Single replacements in a nanobody against glucose 1-dehydrogenase

The target is glucose 1-dehydrogenase from Pseudomonadota.

Target sequence: MDRLAGKVALVTGGARGIGEGIVRRFVAEGAKVMITDILDAEGQALADELGAAAQFVHHDVTSAEEWAAAIAATEAAFGMLDTLVNNAGVLFFSGFEQYTPQQIDTLIDVNLKGVILGCQLAIPAIERAGGGAIVNMSSADGIAGANAVSVYCATKFAVRGLTKALALELGPRKIRVNSIHPGGIFTPLANPMNVTKEVYDRNYWIYPAQYAGEPKDIAAAAAYLASEDARYCMGTELSVDGGMNAGHYYMGLPGSPTPPAA

Starting nanobody, numbered sequentially along the chain: QVQLVESGGGLVQAGGSLRLSCAASGSTLLFPEMGWYRQAPGKQRDFLAVIFISGVPDYADSVKGRFTISRDNAKNTAYLQMNSLKVEDTAVYYCAAGRVGIIAEVYWGQGTQVTVSS

Co-folded model of the target and the binder:
Amino acid sequence: MDRLAGKVALVTGGARGIGEGIVRRFVAEGAKVMITDILDAEGQALADELGAAAQFVHHDVTSAEEWAAAIAATEAAFGMLDTLVNNAGVLFFSGFEQYTPQQIDTLIDVNLKGVILGCQLAIPAIERAGGGAIVNMSSADGIAGANAVSVYCATKFAVRGLTKALALELGPRKIRVNSIHPGGIFTPLANPMNVTKEVYDRNYWIYPAQYAGEPKDIAAAAAYLASEDARYCMGTELSVDGGMNAGHYYMGLPGSPTPPAA
Amino acid sequence: QVQLVESGGGLVQAGGSLRLSCAASGSTLLFPEMGWYRQAPGKQRDFLAVIFISGVPDYADSVKGRFTISRDNAKNTAYLQMNSLKVEDTAVYYCAAGRVGIIAEVYWGQGTQVTVSS
């Protein structure tokens, strides 16, 4: 039995990376999916590949008008909308004092305002469907901080807080709201110089898993939280981070990792 | 506009050493990945080394043990220490830097000539 049979999801940032993984997993588990993204060619190609189970619409998550259009397109295509995955996001590495106002605005608008708008505007559609689920993509950097990504951390901590407040408000209305907290995930965006996975994984030697995750690892968590198996998950923080935030090592004690050979 | 400027190339005798630098300008953003490539006359551009923002490096087999990549994130600069140079190391050496954001991008330097004489 497909866990997501009869569900209709809107997935932001769905054209590649983690979002593409979520889209593919949801379709494989019986959902219909509206893929939304600013990457028109990649998003349309994915929709074409998935056939009747998916469609694509252009979607800047910072635009309330484009949210309204994306939700309307979902209901027009599939008759309902009961599942929202807020996955679109951006990341800039910088020293704190070196962020420009434009970079700050972009991080806040995409990673936080886009999630707020999506939650606000999807609620009427989800209620028309008789209830459902919202899955917000946060980060391991929404649980613990990391240097060089301070404003990104701020947005991902805020998404976690928003998720908990909405879980309280929407639970009695049959809408569950939860967040996922990925660690390092091997995607084309995270790998601009196109190194192999084997090379990329060397960067993760210091964490329990000792390799980067893949979109499919996050997609499995999203499918669970969207499904009826997660009916008692309300306001939860699901970490999928290879142990990145489990704690810290004392070097030389049991389990201490060894740097990869030079 | 992001620019990568290599320096430190030149003429050196076989067995000698050189240290290349690659300074990024035109942006204060840090690069998750910085690396070095080279192109010998009549050959394709070859990967030599990459260093992640965390400081973790990786190397092509042909230079492992002889070359060391490092970076100084405060200066937004990458380095390639080249030891035990051989005549076959003669090439134009290029810096590359990968940026994340909305779209992943790779920037390339203009290159610096390294000539190893016997």

All structures and binding outcomes described here are computed predictions, not measurements.

The first trial makes the replacement L30T in CDR1 of the binder and is computed to be unfavorable relative to the starting design, which serves as the reference. Leu30 lies against target Phe93 and Ser94 and forms a main-chain hydrogen bond with Phe93, whereas threonine only grazes Phe93. Nearby, binder Thr28 loses its hydrogen bond to the backbone of target Gln98, and binder Leu29 loses contact with target Phe92 and Gln103. The smaller, more polar side chain probably leaves this stretch of CDR1 poorly seated, and the reference is unchanged.

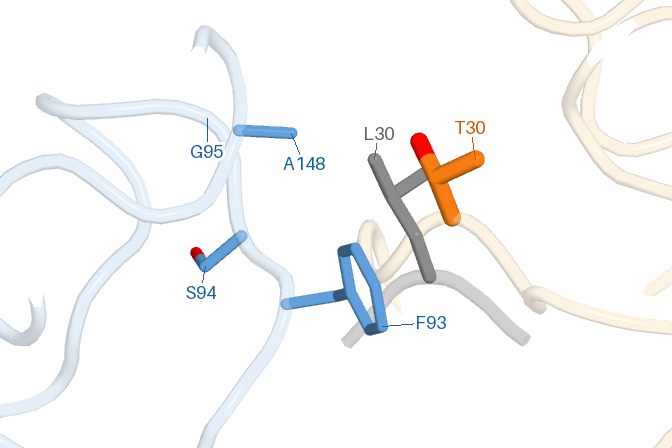
L30T beside target Phe93, Ser94, Gly95 and Ala148, with the old side chain in gray, the new one in orange and target residues in blue. In every panel, a dashed line is a polar contact in that particular model; the text goes by what most predictions agree on, which may be fewer bonds.

At the same position, L30I is level with the reference by the score. Isoleucine preserves both the main-chain hydrogen bond and the contacts with target Phe93 and Ser94. Since it shares threonine's branching near the backbone, the earlier penalty more likely reflects size or polarity than branching. Leu30 is retained.

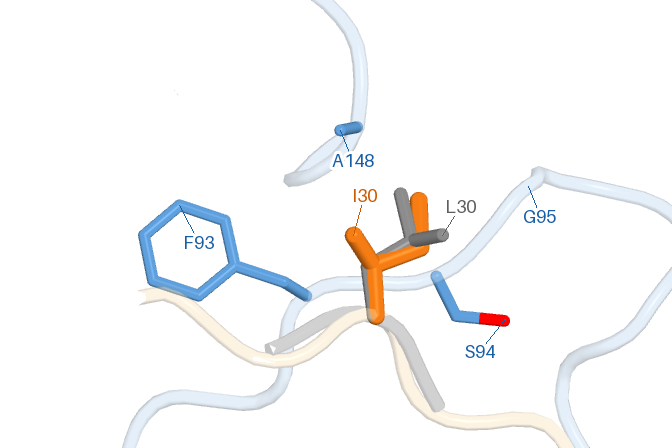
L30I with target Phe93, Ser94, Gly95 and Ala148.

The CDR3 replacement I102F is computed to be neutral. Ile102 contacts target Val90, and the larger phenylalanine also reaches Ile38 and Val110. Elsewhere, binder Thr28 gains a hydrogen bond to target Gln103, while binder Val100 loses contact with target Leu91. This hydrophobic patch appears to have room for a ring, but the gains and the loss may cancel. The replacement is not carried forward.

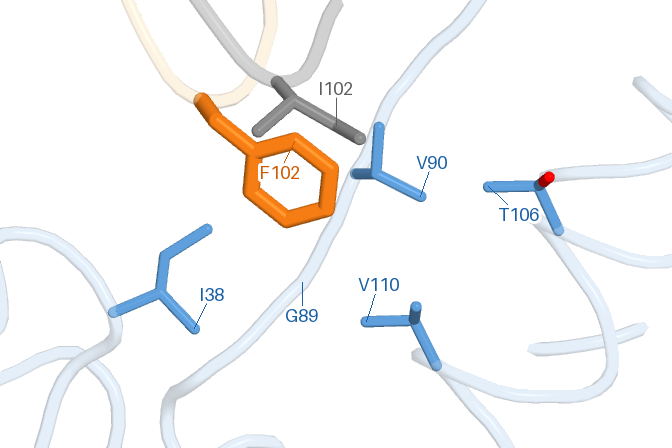
I102F with target Ile38, Gly89, Val90, Thr106 and Val110.

With E33M in CDR1, the nanobody is expected to be a stronger binder. Glu33 rests against target Asn191, Pro192 and Met193 and hydrogen-bonds to the Met193 backbone. Methionine gives up that bond but keeps the other contacts and extends to Val195 and Tyr200. Binder Thr28 also gains hydrogen bonds to target Ser94 and Gln103, and binder Ile102 meets target Thr106. Burying a carboxylate among mostly nonpolar groups is costly, so a flexible, uncharged side chain plausibly suits this site better. The E33M design becomes the reference.

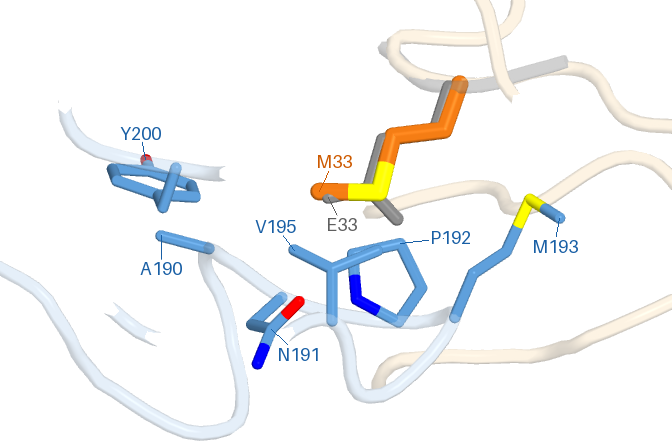
E33M with target Ala190, Asn191, Pro192, Met193, Val195 and Tyr200.

G101Y, in CDR3, is neither superior nor inferior by the score. Gly101 forms a main-chain hydrogen bond with target Leu91, which tyrosine exchanges for contact with Phe92. Binder Val100 loses target Phe93, and binder Ile102 trades target Thr106 for Ile38. The new contacts seem only to compensate for those given up, and Gly101 stays.

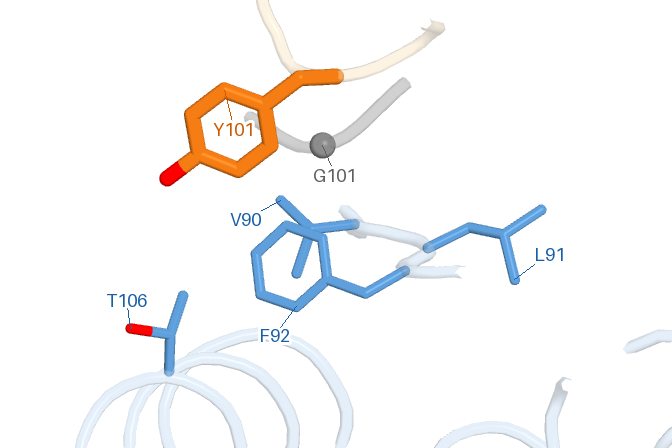
G101Y with target Val90, Leu91, Phe92 and Thr106.

A trial of G98I, also in CDR3, yields a design that is inferior by the score. Gly98 makes only marginal contact with target Pro192 and Met193, and isoleucine sits firmly against both. Other contacts appear as well, including a salt bridge between binder Asp58 and target Arg202. However, binder Met33 loses its contacts with target Asn191, Pro192 and Tyr200. The added bulk probably competes with Met33 for the same space, so the glycine is kept.

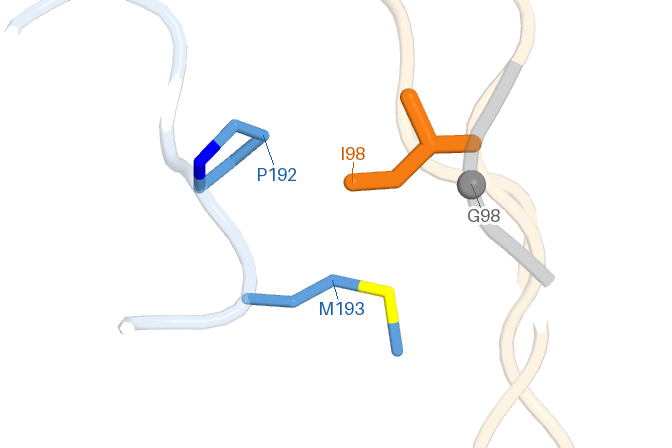
G98I with target Pro192 and Met193.

For G101E in CDR3, no change in binding strength is expected. Like tyrosine, glutamate contacts target Phe92 at the expense of the main-chain bond to Leu91, and the neighboring binder residues Val100 and Ile102 change partners in the same way. That an aromatic and an acidic residue behave alike suggests that side-chain chemistry matters little here. The reference stands.

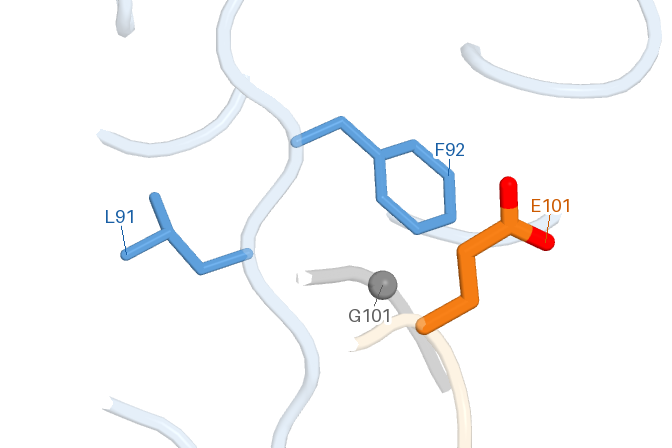
G101E with target Leu91 and Phe92.

The replacement D58W in CDR2 is computed to be favorable. Asp58 forms a salt bridge with target Arg202 in the starting design, but in the current reference it contacts only Val199. Tryptophan lies against both of these helix residues, and contact with target Val195 passes from binder Val50 to the framework residue Phe47. A broad indole ring can cover a valine and the long side chain of an arginine together, which may explain the advantage. The design with Met33 and Trp58 becomes the reference.

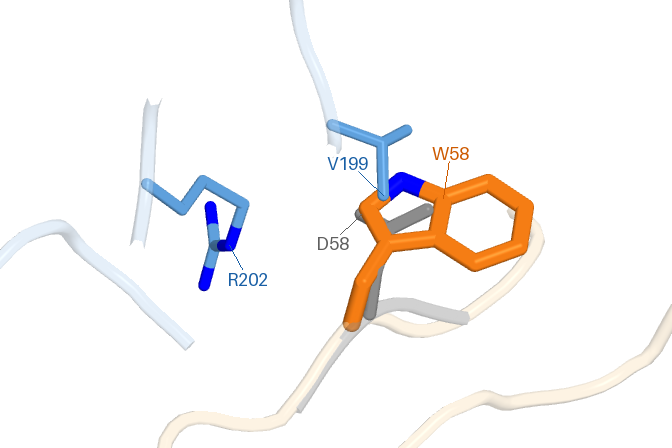
D58W with target Val199 and Arg202.

At the adjacent CDR2 position, Y59R is superior by the score. Tyr59 only brushes Ala262, the last residue of the target chain, whereas arginine hydrogen-bonds to its backbone. A long, positively charged donor is a reasonable partner for the oxygen atoms at a chain end, although such ends are often mobile and the explanation is tentative. Arg59 joins Met33 and Trp58 in the new reference.

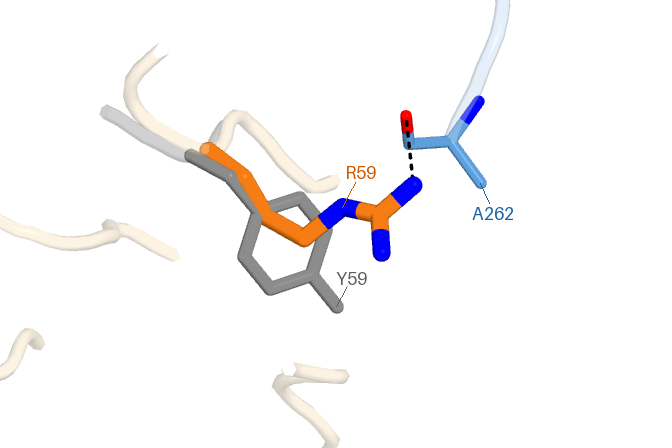
Y59R with target Ala262.

The design carrying V56Y in CDR2 is expected to be a weaker binder. Val56 fits against target Arg202 and Asn203. Tyrosine leaves both and instead touches and hydrogen-bonds to Trp205. The ring is probably too large for the place that valine occupies on the helix, and its new partner does not appear to make up the difference. Val56 is retained.

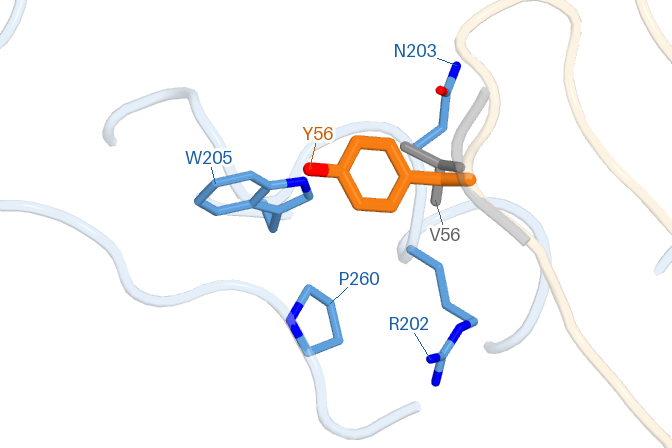
V56Y with target Arg202, Asn203, Trp205 and Pro260.

F52N, in CDR2, is computed to be strongly unfavorable. Phe52 contacts target Val199, Tyr200 and Asn203, while asparagine keeps only Asn203, to which it adds a hydrogen bond. Binder Met33 also loses target Asn191, Pro192 and Tyr200, despite new contacts from binder Val50 and Ala96 to target Val195 and Met193, respectively. Phe52 and Met33 thus appear to form a shared hydrophobic cluster at Tyr200 that a small amide cannot sustain. The reference is unchanged.

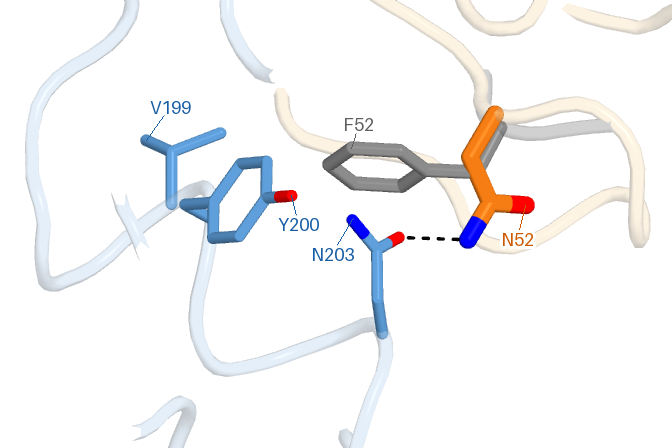
F52N with target Val199, Tyr200 and Asn203.

By the score, the CDR3 replacement V106Y is inferior to the reference. Valine and tyrosine both contact target Met193, so the larger residue finds no new partner, and binder Ala104 loses contact with target Leu189. The ring may displace this part of CDR3, though the contacts offer only a partial explanation. Val106 stays.

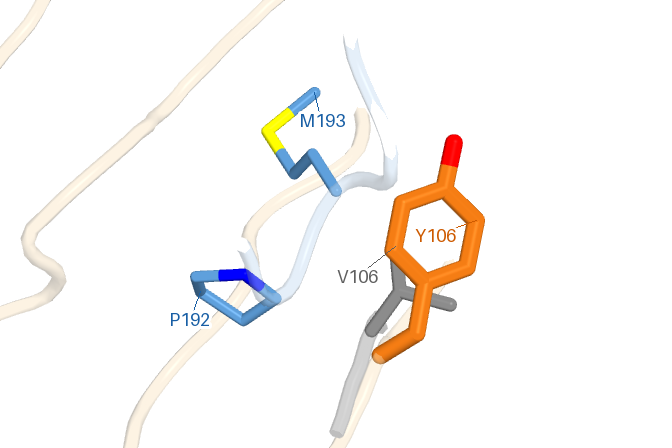
V106Y with target Pro192 and Met193.

Introducing P57Y in CDR2 is computed to be neutral. The hydrogen bond from the backbone of position 57 to target Arg202 persists, and tyrosine adds contact with Ala262. Binder Arg59, however, loses its hydrogen bond to that same target residue. One interaction with the chain end may simply substitute for another, and Pro57 is kept.

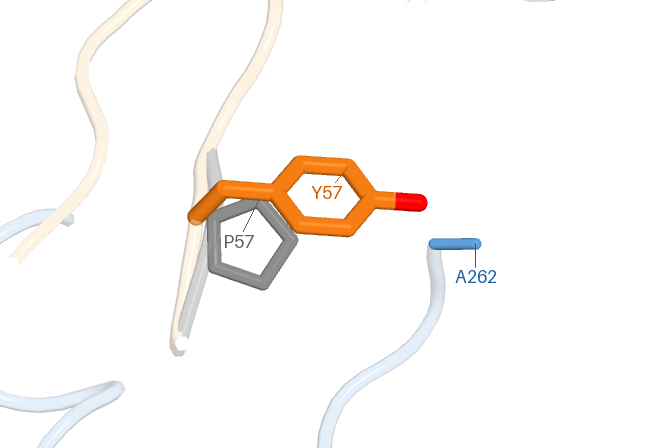
P57Y with target Ala262.

Weaker binding is expected for F52H in CDR2. Histidine retains contact with target Asn203 but not with Val199 or Tyr200, and binder Ser54 loses its hydrogen bond to Asn203. The penalty is smaller than with asparagine, perhaps because the Met33 contacts survive. Both variants suggest that this site needs the large nonpolar surface of phenylalanine, which a smaller, polar ring does not supply. Phe52 remains.

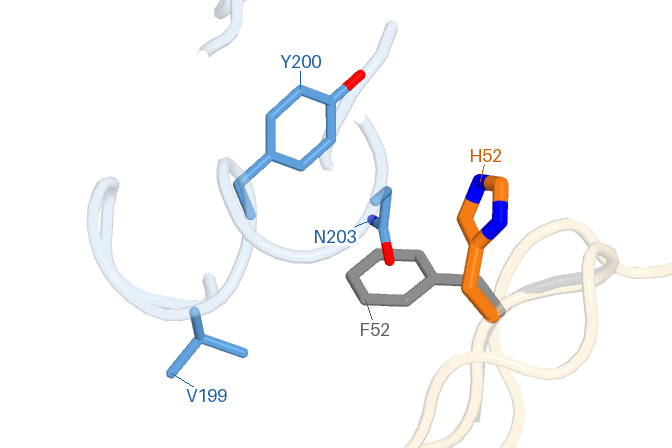
F52H with target Val199, Tyr200 and Asn203.

The CDR2 replacement P57D matches the reference by the score. Aspartate keeps the backbone hydrogen bond to target Arg202, as proline and tyrosine do, so the position appears to work mainly through its main chain. Binder Arg59 again loses its bond to target Ala262, this time with no new contact in exchange. That bond alone therefore may not explain the benefit of Y59R. The reference is unchanged.

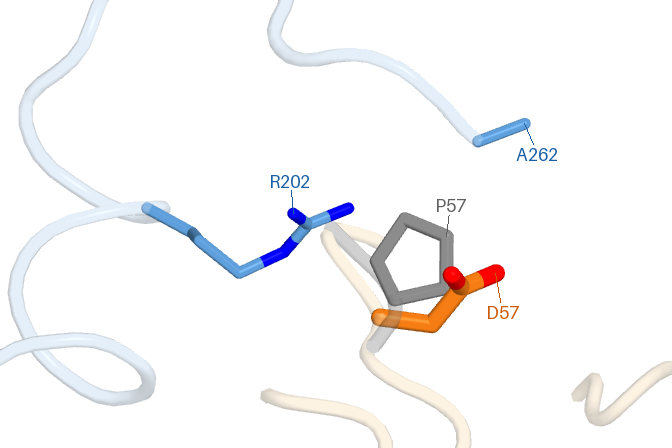
P57D with target Arg202 and Ala262.

The best design overall carries E33M, D58W and Y59R. It is expected to be a much stronger binder than the starting nanobody, and its interface is predicted with confidence.

Final sequence: QVQLVESGGGLVQAGGSLRLSCAASGSTLLFPMMGWYRQAPGKQRDFLAVIFISGVPWRADSVKGRFTISRDNAKNTAYLQMNSLKVEDTAVYYCAAGRVGIIAEVYWGQGTQVTVSS

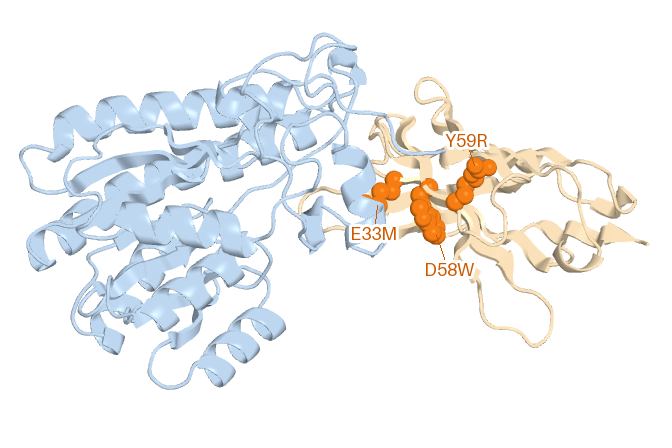
The final complex, with the target in pale blue, the binder in pale orange and the side chains that differ from the start as orange spheres.

Against this target, the predictions favor nonpolar coverage of the surface from Pro192 to Asn203. Binder position 52 is the most sensitive of those tested and favors phenylalanine against target Val199 and Tyr200. Beside it, position 33 favors methionine over glutamate, and position 58 favors tryptophan across target Val199 and Arg202. Arginine is preferred to tyrosine at position 59, near the target's chain end. At the target loop around Phe93, binder position 30 favors leucine or isoleucine, with the main-chain hydrogen bond intact.

Binder positions 57, 101 and 102 tolerate the replacements tried without a predicted gain. The predictions argue against smaller polar residues at positions 30 and 52, and against added bulk at Val56, Gly98 and Val106, where the larger side chains cost existing contacts. They favor extending the hydrophobic interface only where the contacts of Met33 and Phe52 are preserved.